Mutating a minibinder against RNA polymerase subunit sigma-70

The target was RNA polymerase subunit sigma-70 from Bacteroidota.

Target sequence: MYAMTKEEKQKRFTLFLKEHQGIIRKLCRGYSNNVEDFEDNVQEVHYQLWKSIDRFEERSSAGTWVYRLTLNVCLYNLSKRKKRVDYPMEGKVVTELADAKHEFFREDGPVRILYDSIALLKPIERTIIMLYLEKKEHAVIAEVVGLSVSNVGVKVNRIKKKLKEIVNERLAGNVE

Starting binder sequence: MSKPEKLIEKFEKLIKLLKAEYKREYESGDGDNPDYLDELEDIIEFSENVKDFLEELFPDDEE

Predicted structure:
């Protein structure tokens, strides 16, 4: 049923967060430039989950829903934040080079090209490829996304071809 | 060197930098940043997986 009391919704939300907070934070940590962006992304994911939990259907894959929602929040915000990083030290390097996480999220870095390319895929395709990149077996991916193992295999191959084309186009557009 | 090869090389350099940071933090090893070490491990693993994936998309021996 769709009608939960506010008290019941709060309890379900709290339990759901306890179960999934690890993956939410792991993804947000991987896609955020600094602690402030990380906390903002986590808060946005929590907010979107709370808004949507009444509509969440009990499918075999709550993890797929959480993963997809988290990925969408983080990739969207990562794209927006590149304008905010332009701080008053223009023409000077203010950012410390020693922060390995900052190097990972460099706007002109290799990770950015991949994330921008993945963002052009359909939501289910993004979920499939991110799980594939985490080295999940096709059977695990199939269970998470609610498809057959053979269907996941077909989709992975199609996603690879799409990403190859997208990445090539982005590399051609980035003059060296 | 092709542009896809240059992209893969950038990932190799990133992974090397991340591993050097991990080693430095691990060897200072007084347990003050276990979450940071876990975070570095996750980033390194993901970066290695991405590099492997790019090598699948753009194999070295183009025939």
């Amino acid at each position: 049923m769709y009608a939960m009391t506010k008290e019941e919704k709060q309890k379900r939300f709290t339990l759901f967060l306890k179960e999934h907070q690890g993956i939410i934070r792991k993804l947000c940590r991987g896609y955020s430039n600094n602690v402030e962006d990380f906390e903002d992304n986590v808060q946005e994911v929590h907010y979107q989950l709370w808004k949507s939990i009444d509509r969440f259907e009990e499918r075999s894959s709550a993890g797929t829903w959480v993963y997809r929602l988290t990925l969408n929040v983080c990739l969207y915000n990562l794209s927006k934040r590149k304008k905010r990083v332009d701080y008053p030290m223009e023409g000077k390097v203010v950012t410390e080079l020693a922060d390995a996480k900052h190097e990972f999220f460099r706007e002109d870095g290799p990770v950015r090209i991949l994330y921008d390319s993945i963002a052009l895929l359909k939501p289910i395709e993004r979920t499939i490829i991110m799980l594939y990149l985490e080295k999940k077996e096709h059977a695990v991916i199939a269970e998470v996304v609610g498809l057959s193992v053979s269907n996941v295999g077909v989709k992975v191959n199609r996603i690879k071809k799409k990403l190859k084309e997208i990445v090539n186009e982005r590399l051609a557009g980035n003059v060296e | 060197m092709s542009k896809p090869e240059k992209l893969i090389e950038k990932f190799e350099k990133l992974i090397k930098l991340l591993k050097a940071e991990y080693k430095r933090e691990y060897e200072s090893g007084d347990g003050d940043n276990p979450d940071y070490l876990d975070e570095l491990e996750d980033i390194i693993e993901f970066s290695e997986n991405v590099k492997d994936f790019l090598e699948e998309l753009f194999p070295d021996d183009e025939e």

All structures and effects on binding described here were predicted by computation, not measured.

Round 1. The L40G, F46M and F58I variant was set against the starting parent, and its predicted binding was far inferior. In the parent, binder Phe46 lay against target Phe104, Tyr115, Met130 and Leu133, binder Phe58 against target Lys164, Val167 and Asn168, and binder Leu40 grazed target Ala100. The variant could not be placed reliably on the target. Losing the aromatic rings may have undermined packing, and glycine may have loosened the second helix.

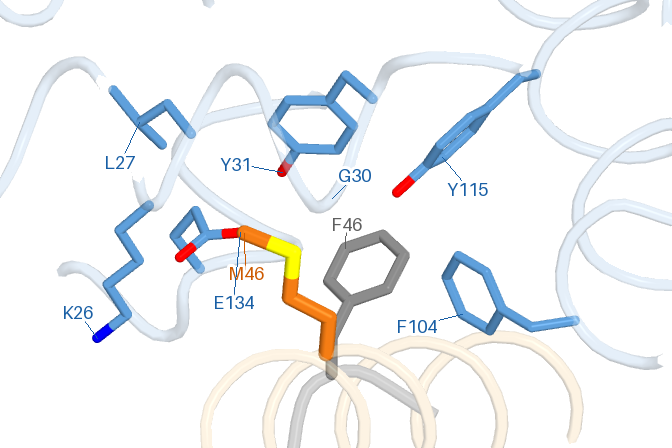
F46M is shown near target Phe104 and Tyr115, with the old side chain gray, the new one orange and target residues blue. Throughout, dashed lines are the polar contacts of just the one model drawn; a bond that most other predictions lack is treated as absent in the text.

Round 2. The modelled interface after L18Y, E21R and F58V was plausibly less stable. Binder Tyr18 hydrogen-bonded to the backbone of target Ala100 and Phe104, where leucine had simply rested on Ala100. Binder position 21 traded contact with target Ala100 for a salt bridge to Glu103. However, Val58 in the binder lost the ring's contacts, and Glu39 lost its bridge to target Lys101. These losses may have outweighed the gains.

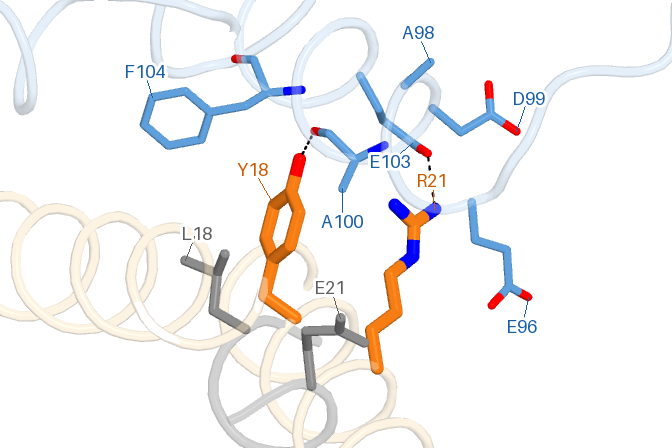
L18Y and E21R are shown with target Ala100, Glu103 and Phe104.

Round 3. The binder bearing V50W and E56Y underperformed the parent in prediction. Binder Trp50 reached beyond valine's partner, target Leu114, to Ile118 and Leu133, while binder Phe46 lost contact with that Leu133. Binder Tyr56 leaned on target Lys160, giving up glutamate's salt bridge to it and hydrogen bond to target Tyr132. Either crowding or the lost polar bonds could have been responsible.

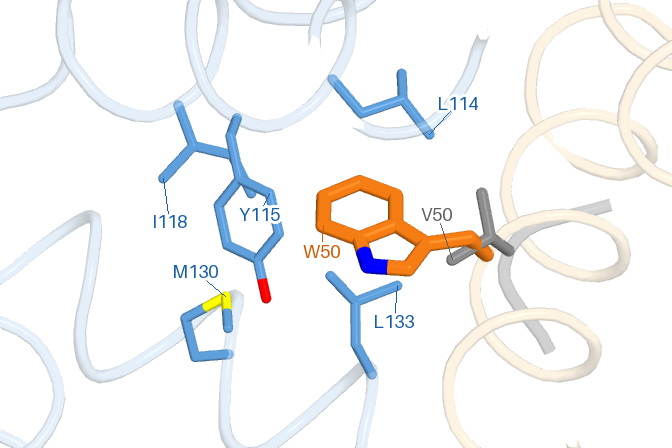
V50W is shown with target Leu114, Ile118 and Leu133.

Round 4. The L18V and D42S variant was compared with the parent, and its predicted binding was indistinguishable. Binder Val18 still reached target Ala100. Binder Ser42 stayed against target Lys26 without aspartate's salt bridge, but formed a hydrogen bond to target Arg29, which perhaps compensated. The starting design remained the parent.

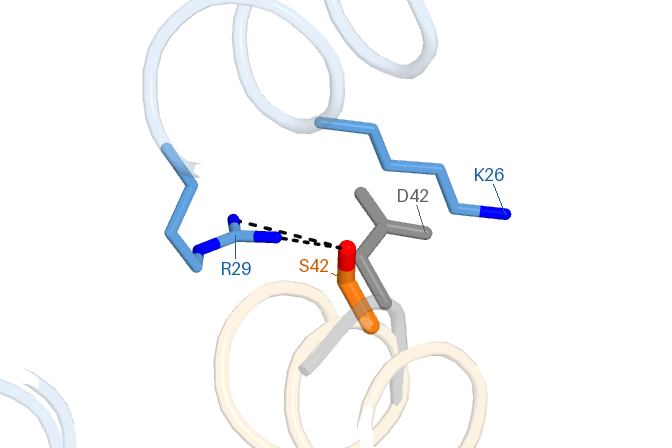
D42S is shown with target Lys26 and Arg29.

Round 5. After V50A and L57I, the computed interface was plausibly more stable. In the binder's second helix, Val50 had pressed on target Leu114, whereas Ala50 only brushed Leu114 and Leu133. Binder Ile57 kept leucine's packing against target Lys160 and Lys164 but lost the backbone hydrogen bond to Lys164, and binder Asp42 gained a salt bridge to target Arg29. A smaller residue at position 50 may have let the helix settle better, though neither mutation was tested alone. Both were carried forward.

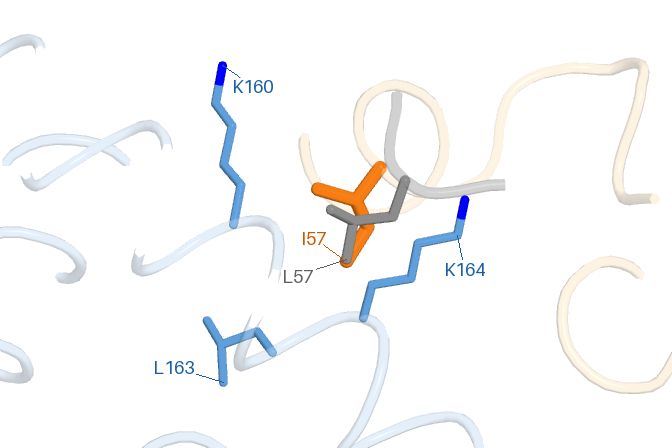
L57I is shown with target Lys160, Leu163 and Lys164.

Round 6. The binder bearing K3L and R24K was predicted to perform like the new parent, which was retained. Binder Leu3 gave up lysine's hydrogen bond to the backbone of target Leu171 but still lay against that residue and also reached Val175, possibly an even trade. Neither arginine nor lysine at binder position 24 engaged the target steadily.

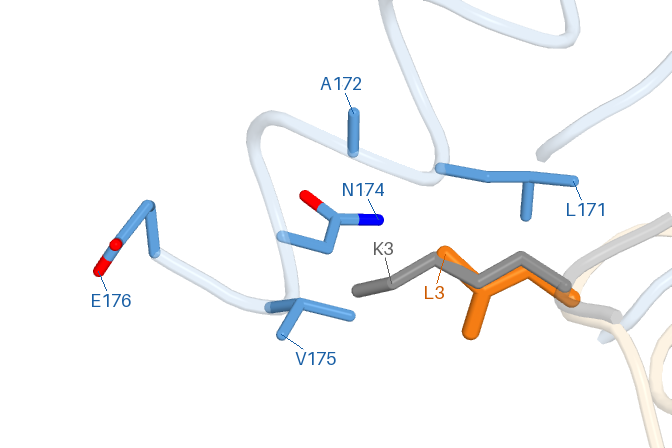
K3L is shown with target Leu171 and Val175.

Round 7. Set against the parent, the K3L and E39D variant showed indistinguishable predicted binding and was not kept. Binder Leu3 again touched target Leu171 without the hydrogen bond. Binder Asp39, though shorter than glutamate, preserved the salt bridges to target Arg29 and Lys101 while its packing shifted from the former to the latter. Either acid apparently suited this basic patch.

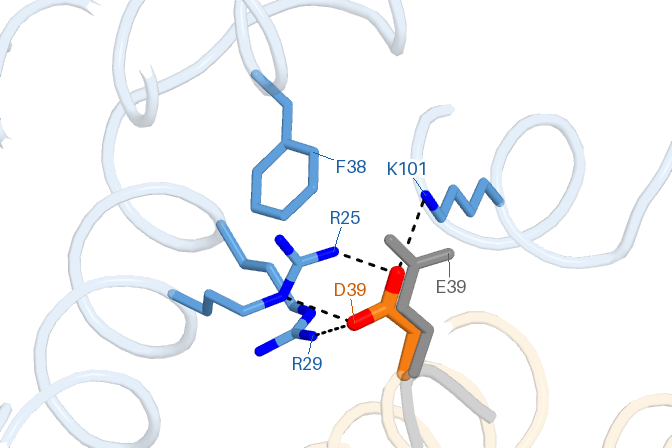
E39D is shown with target Arg29 and Lys101.

Round 8. The modelled interface after K10V, F46H and N49M was plausibly far less stable. In the parent, binder Lys10 met target Pro110 and Glu176, binder Phe46 lay on target Phe104 and Tyr115, and binder Asn49 hydrogen-bonded to the backbone of target Leu133. No dependable binding arrangement emerged for the variant. As in round 1, Phe46 had been replaced, suggesting that the target's aromatic patch favored a nonpolar ring, although other mutations came along both times.

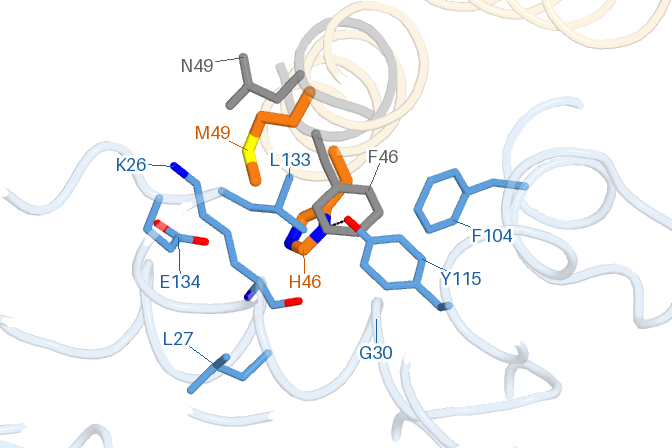
F46H and N49M are shown with target Phe104, Tyr115 and Leu133.

Round 9. The binder carrying E9N, K13R and D52E performed like the parent in prediction, so the parent stayed. Binder positions 9 and 13, in the first helix, had no lasting target contact before or after. Binder Glu52 kept aspartate's salt bridge to target Lys135, whose flexible side chain could presumably accommodate either length.

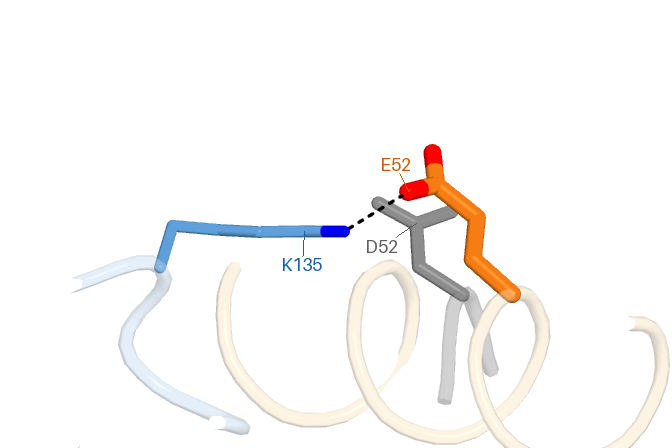
D52E is shown with target Lys135.

Round 10. The E21A, Y36I and I43L variant was set against the parent, and its predicted binding was superior. Binder Ile36 settled on target Leu97, where tyrosine had found no steady partner, and binder Leu43 added target Ala100 to isoleucine's contact with Phe104. Binder Ala21 left target Ala100 and only grazed Glu96. Meanwhile, binder Glu39 and Leu40 also reached target Leu97, and binder Arg24 formed a salt bridge to target Glu96, although binder Asp42 lost its bridge to target Arg29. Covering the nonpolar Leu97 was a likely source of the gain. All three mutations entered the parent.

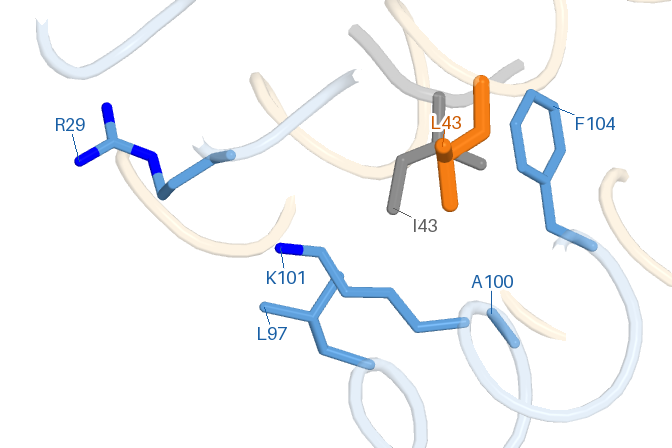
I43L is shown with target Leu97, Ala100 and Phe104.

Round 11. After E5L, K10E and S28A, the computed interface was plausibly as stable as before, and the parent was unchanged. Binder positions 5 and 28 remained without steady partners. Binder Glu10 rested on target Pro110 just as lysine had, suggesting that this contact relied on the side chain's carbon stem more than its charge.

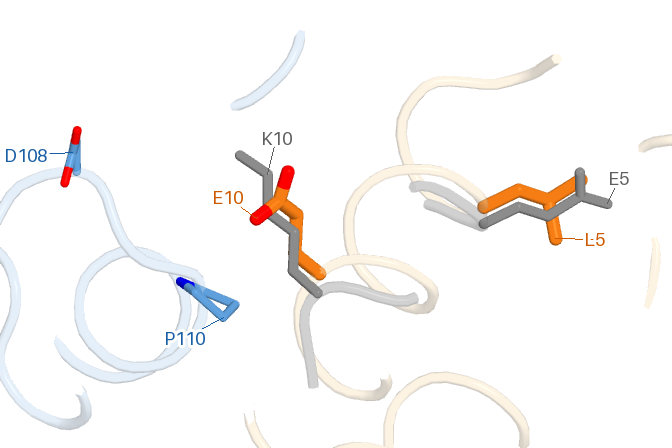
K10E and E5L are shown with target Asp108 and Pro110.

Round 12. The binder bearing S28A and E41K was predicted to perform like the parent and was set aside. Neither binder position made sustained contact with the target before or after, which probably explained why even a charge reversal mattered little.

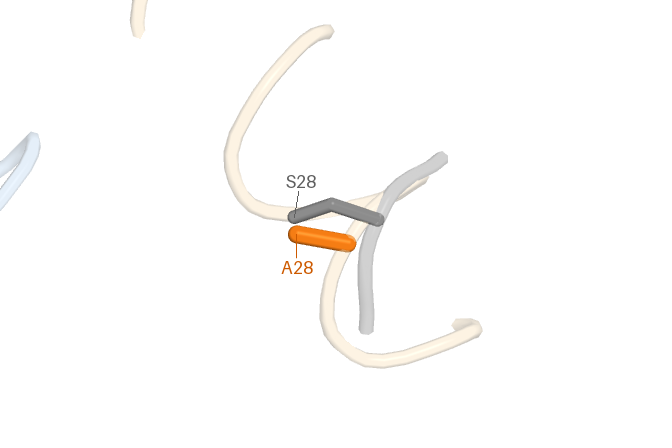
S28A is shown with no target residue close enough to be drawn.

Round 13. Compared with the parent, the E39R and F53M variant had indistinguishable predicted binding and was not adopted. Binder Arg39 lost the salt bridges to target Arg29 and Lys101 and brought like charge near Arg29, yet still lay against Arg29 and Leu97. Binder Met53 retained the ring's contacts with target Ile129, Tyr132, Leu133 and Leu163, losing Lys160. Flexible, nonpolar methionine seemed an adequate substitute, but the contacts did not explain why the charge reversal was tolerated.

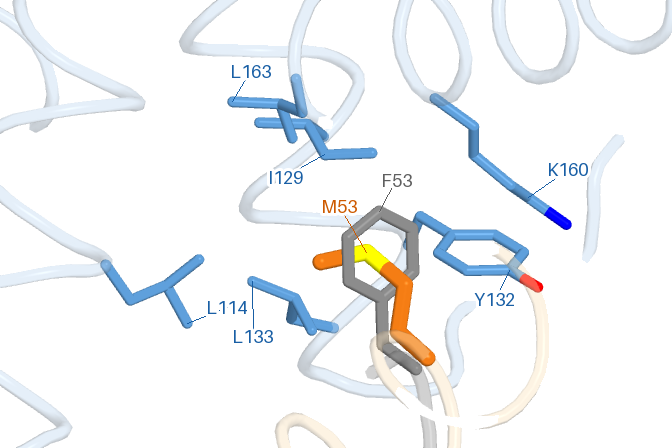
F53M is shown with target Ile129, Tyr132, Leu133 and Leu163.

Round 14. The modelled interface after R24I and L43I was plausibly less stable. Binder Ile24 still touched target Glu96 but could not form arginine's salt bridge. Binder Ile43 kept target Phe104 while exchanging Ala100 for Arg29, and binder Glu39 slipped off target Leu97. The lost charge pair, isoleucine's branching near the backbone, or both may have been to blame.

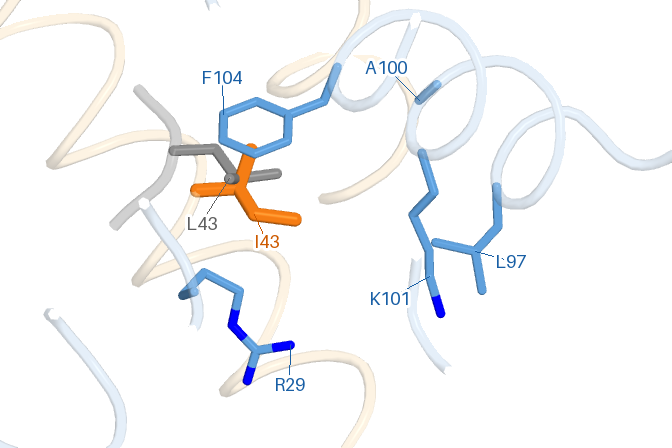
L43I is shown with target Arg29, Ala100 and Phe104.

Round 15. The binder bearing E39M and A50V underperformed the parent in prediction. Binder Met39 lay against target Lys101, without glutamate's salt bridges or its packing on target Arg29 and Leu97. Binder Val50 restored firmer contact with target Leu114. Since round 13 had tolerated losing those bridges, the lost packing or the added bulk at position 50 seemed the likelier cause.

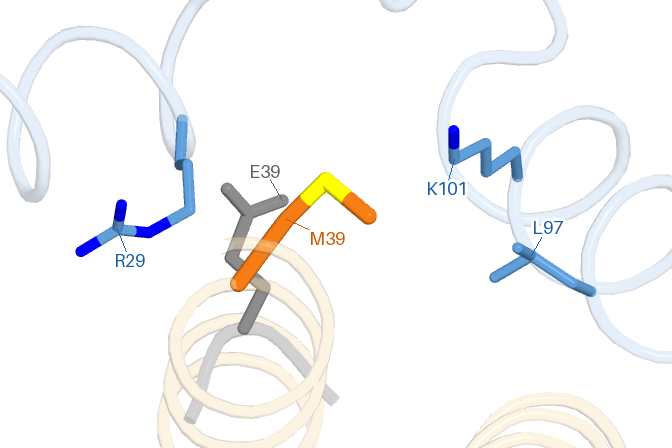
E39M is shown with target Arg29, Leu97 and Lys101.

Round 16. The I36F, L40M and N49K variant was set against the parent, and its predicted binding was inferior. Binder Phe36 and Met40 both maintained contact with target Leu97, and methionine also reached Ala100. Binder Lys49 formed a salt bridge to target Glu134, but abandoned asparagine's packing on target Leu133 and Lys135 and its hydrogen bond to the Leu133 backbone. That trade may have been unfavorable, or the new nonpolar side chains may have fitted less well.

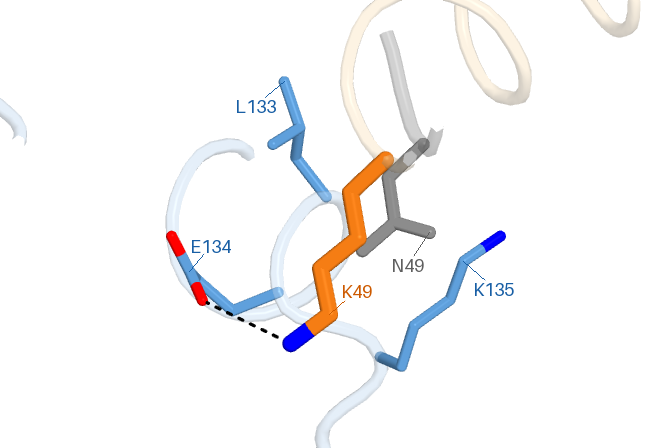
N49K is shown with target Leu133, Glu134 and Lys135.

Round 17. After F11L, R24E and E56D, the computed interface was plausibly less stable. Binder Leu11 kept target Pro110 but no longer reached Val111 and Leu114 as phenylalanine had. Binder Glu24 replaced the salt bridge to target Glu96 with a like-charge encounter. Binder Asp56 preserved the bonds to target Tyr132 and Lys160, so the thinner packing and the repulsion were the more probable causes.

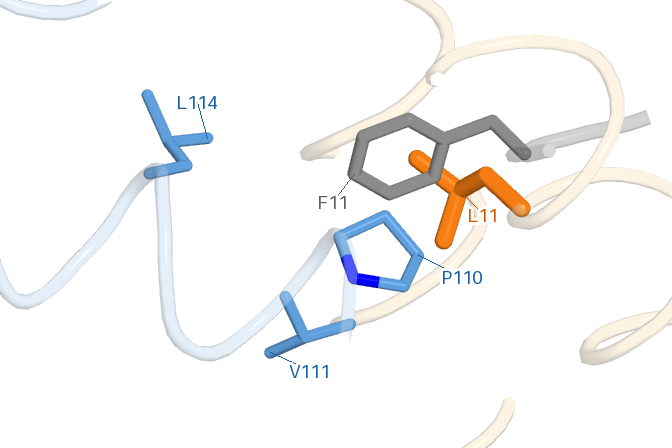
F11L is shown with target Pro110, Val111 and Leu114.

The best design overall was the round 10 variant, which carried E21A, Y36I, I43L, V50A and L57I. It was predicted to bind far better than the starting design, with a confidently modelled interface.

Final binder sequence: MSKPEKLIEKFEKLIKLLKAAYKREYESGDGDNPDILDELEDLIEFSENAKDFLEEIFPDDEE

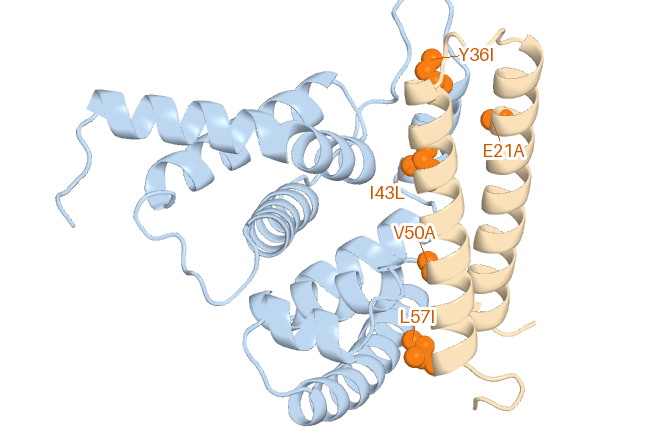
The final complex is shown with the target pale blue, the binder pale orange and side chains that differ from the start as orange spheres.

For this target, the predictions favored a broad nonpolar face across both binder helices. Aromatic binder residues Phe11, Phe46 and Phe58 covered the target patches around Val111, Phe104 and Val167, respectively, while binder position 53 accepted phenylalanine or methionine. The favored aliphatic set placed binder Ile36 and Leu40 on target Leu97, binder Leu43 on target Ala100 and Phe104, and binder Ile57 on target Lys160 and Lys164, with a small alanine at binder position 50.

Among polar contacts, the predictions favored binder Arg24 opposite target Glu96, binder Asn49 on the backbone of target Leu133, and an acid at binder position 56 for target Tyr132 and Lys160. Charge at binder positions 10, 39 and 42 appeared less critical. Because mutations always came in groups, these preferences remained inferences, but the predictions argued against replacing binder Phe46, shrinking Phe11 or Phe58, enlarging position 50, or setting an acid opposite target Glu96.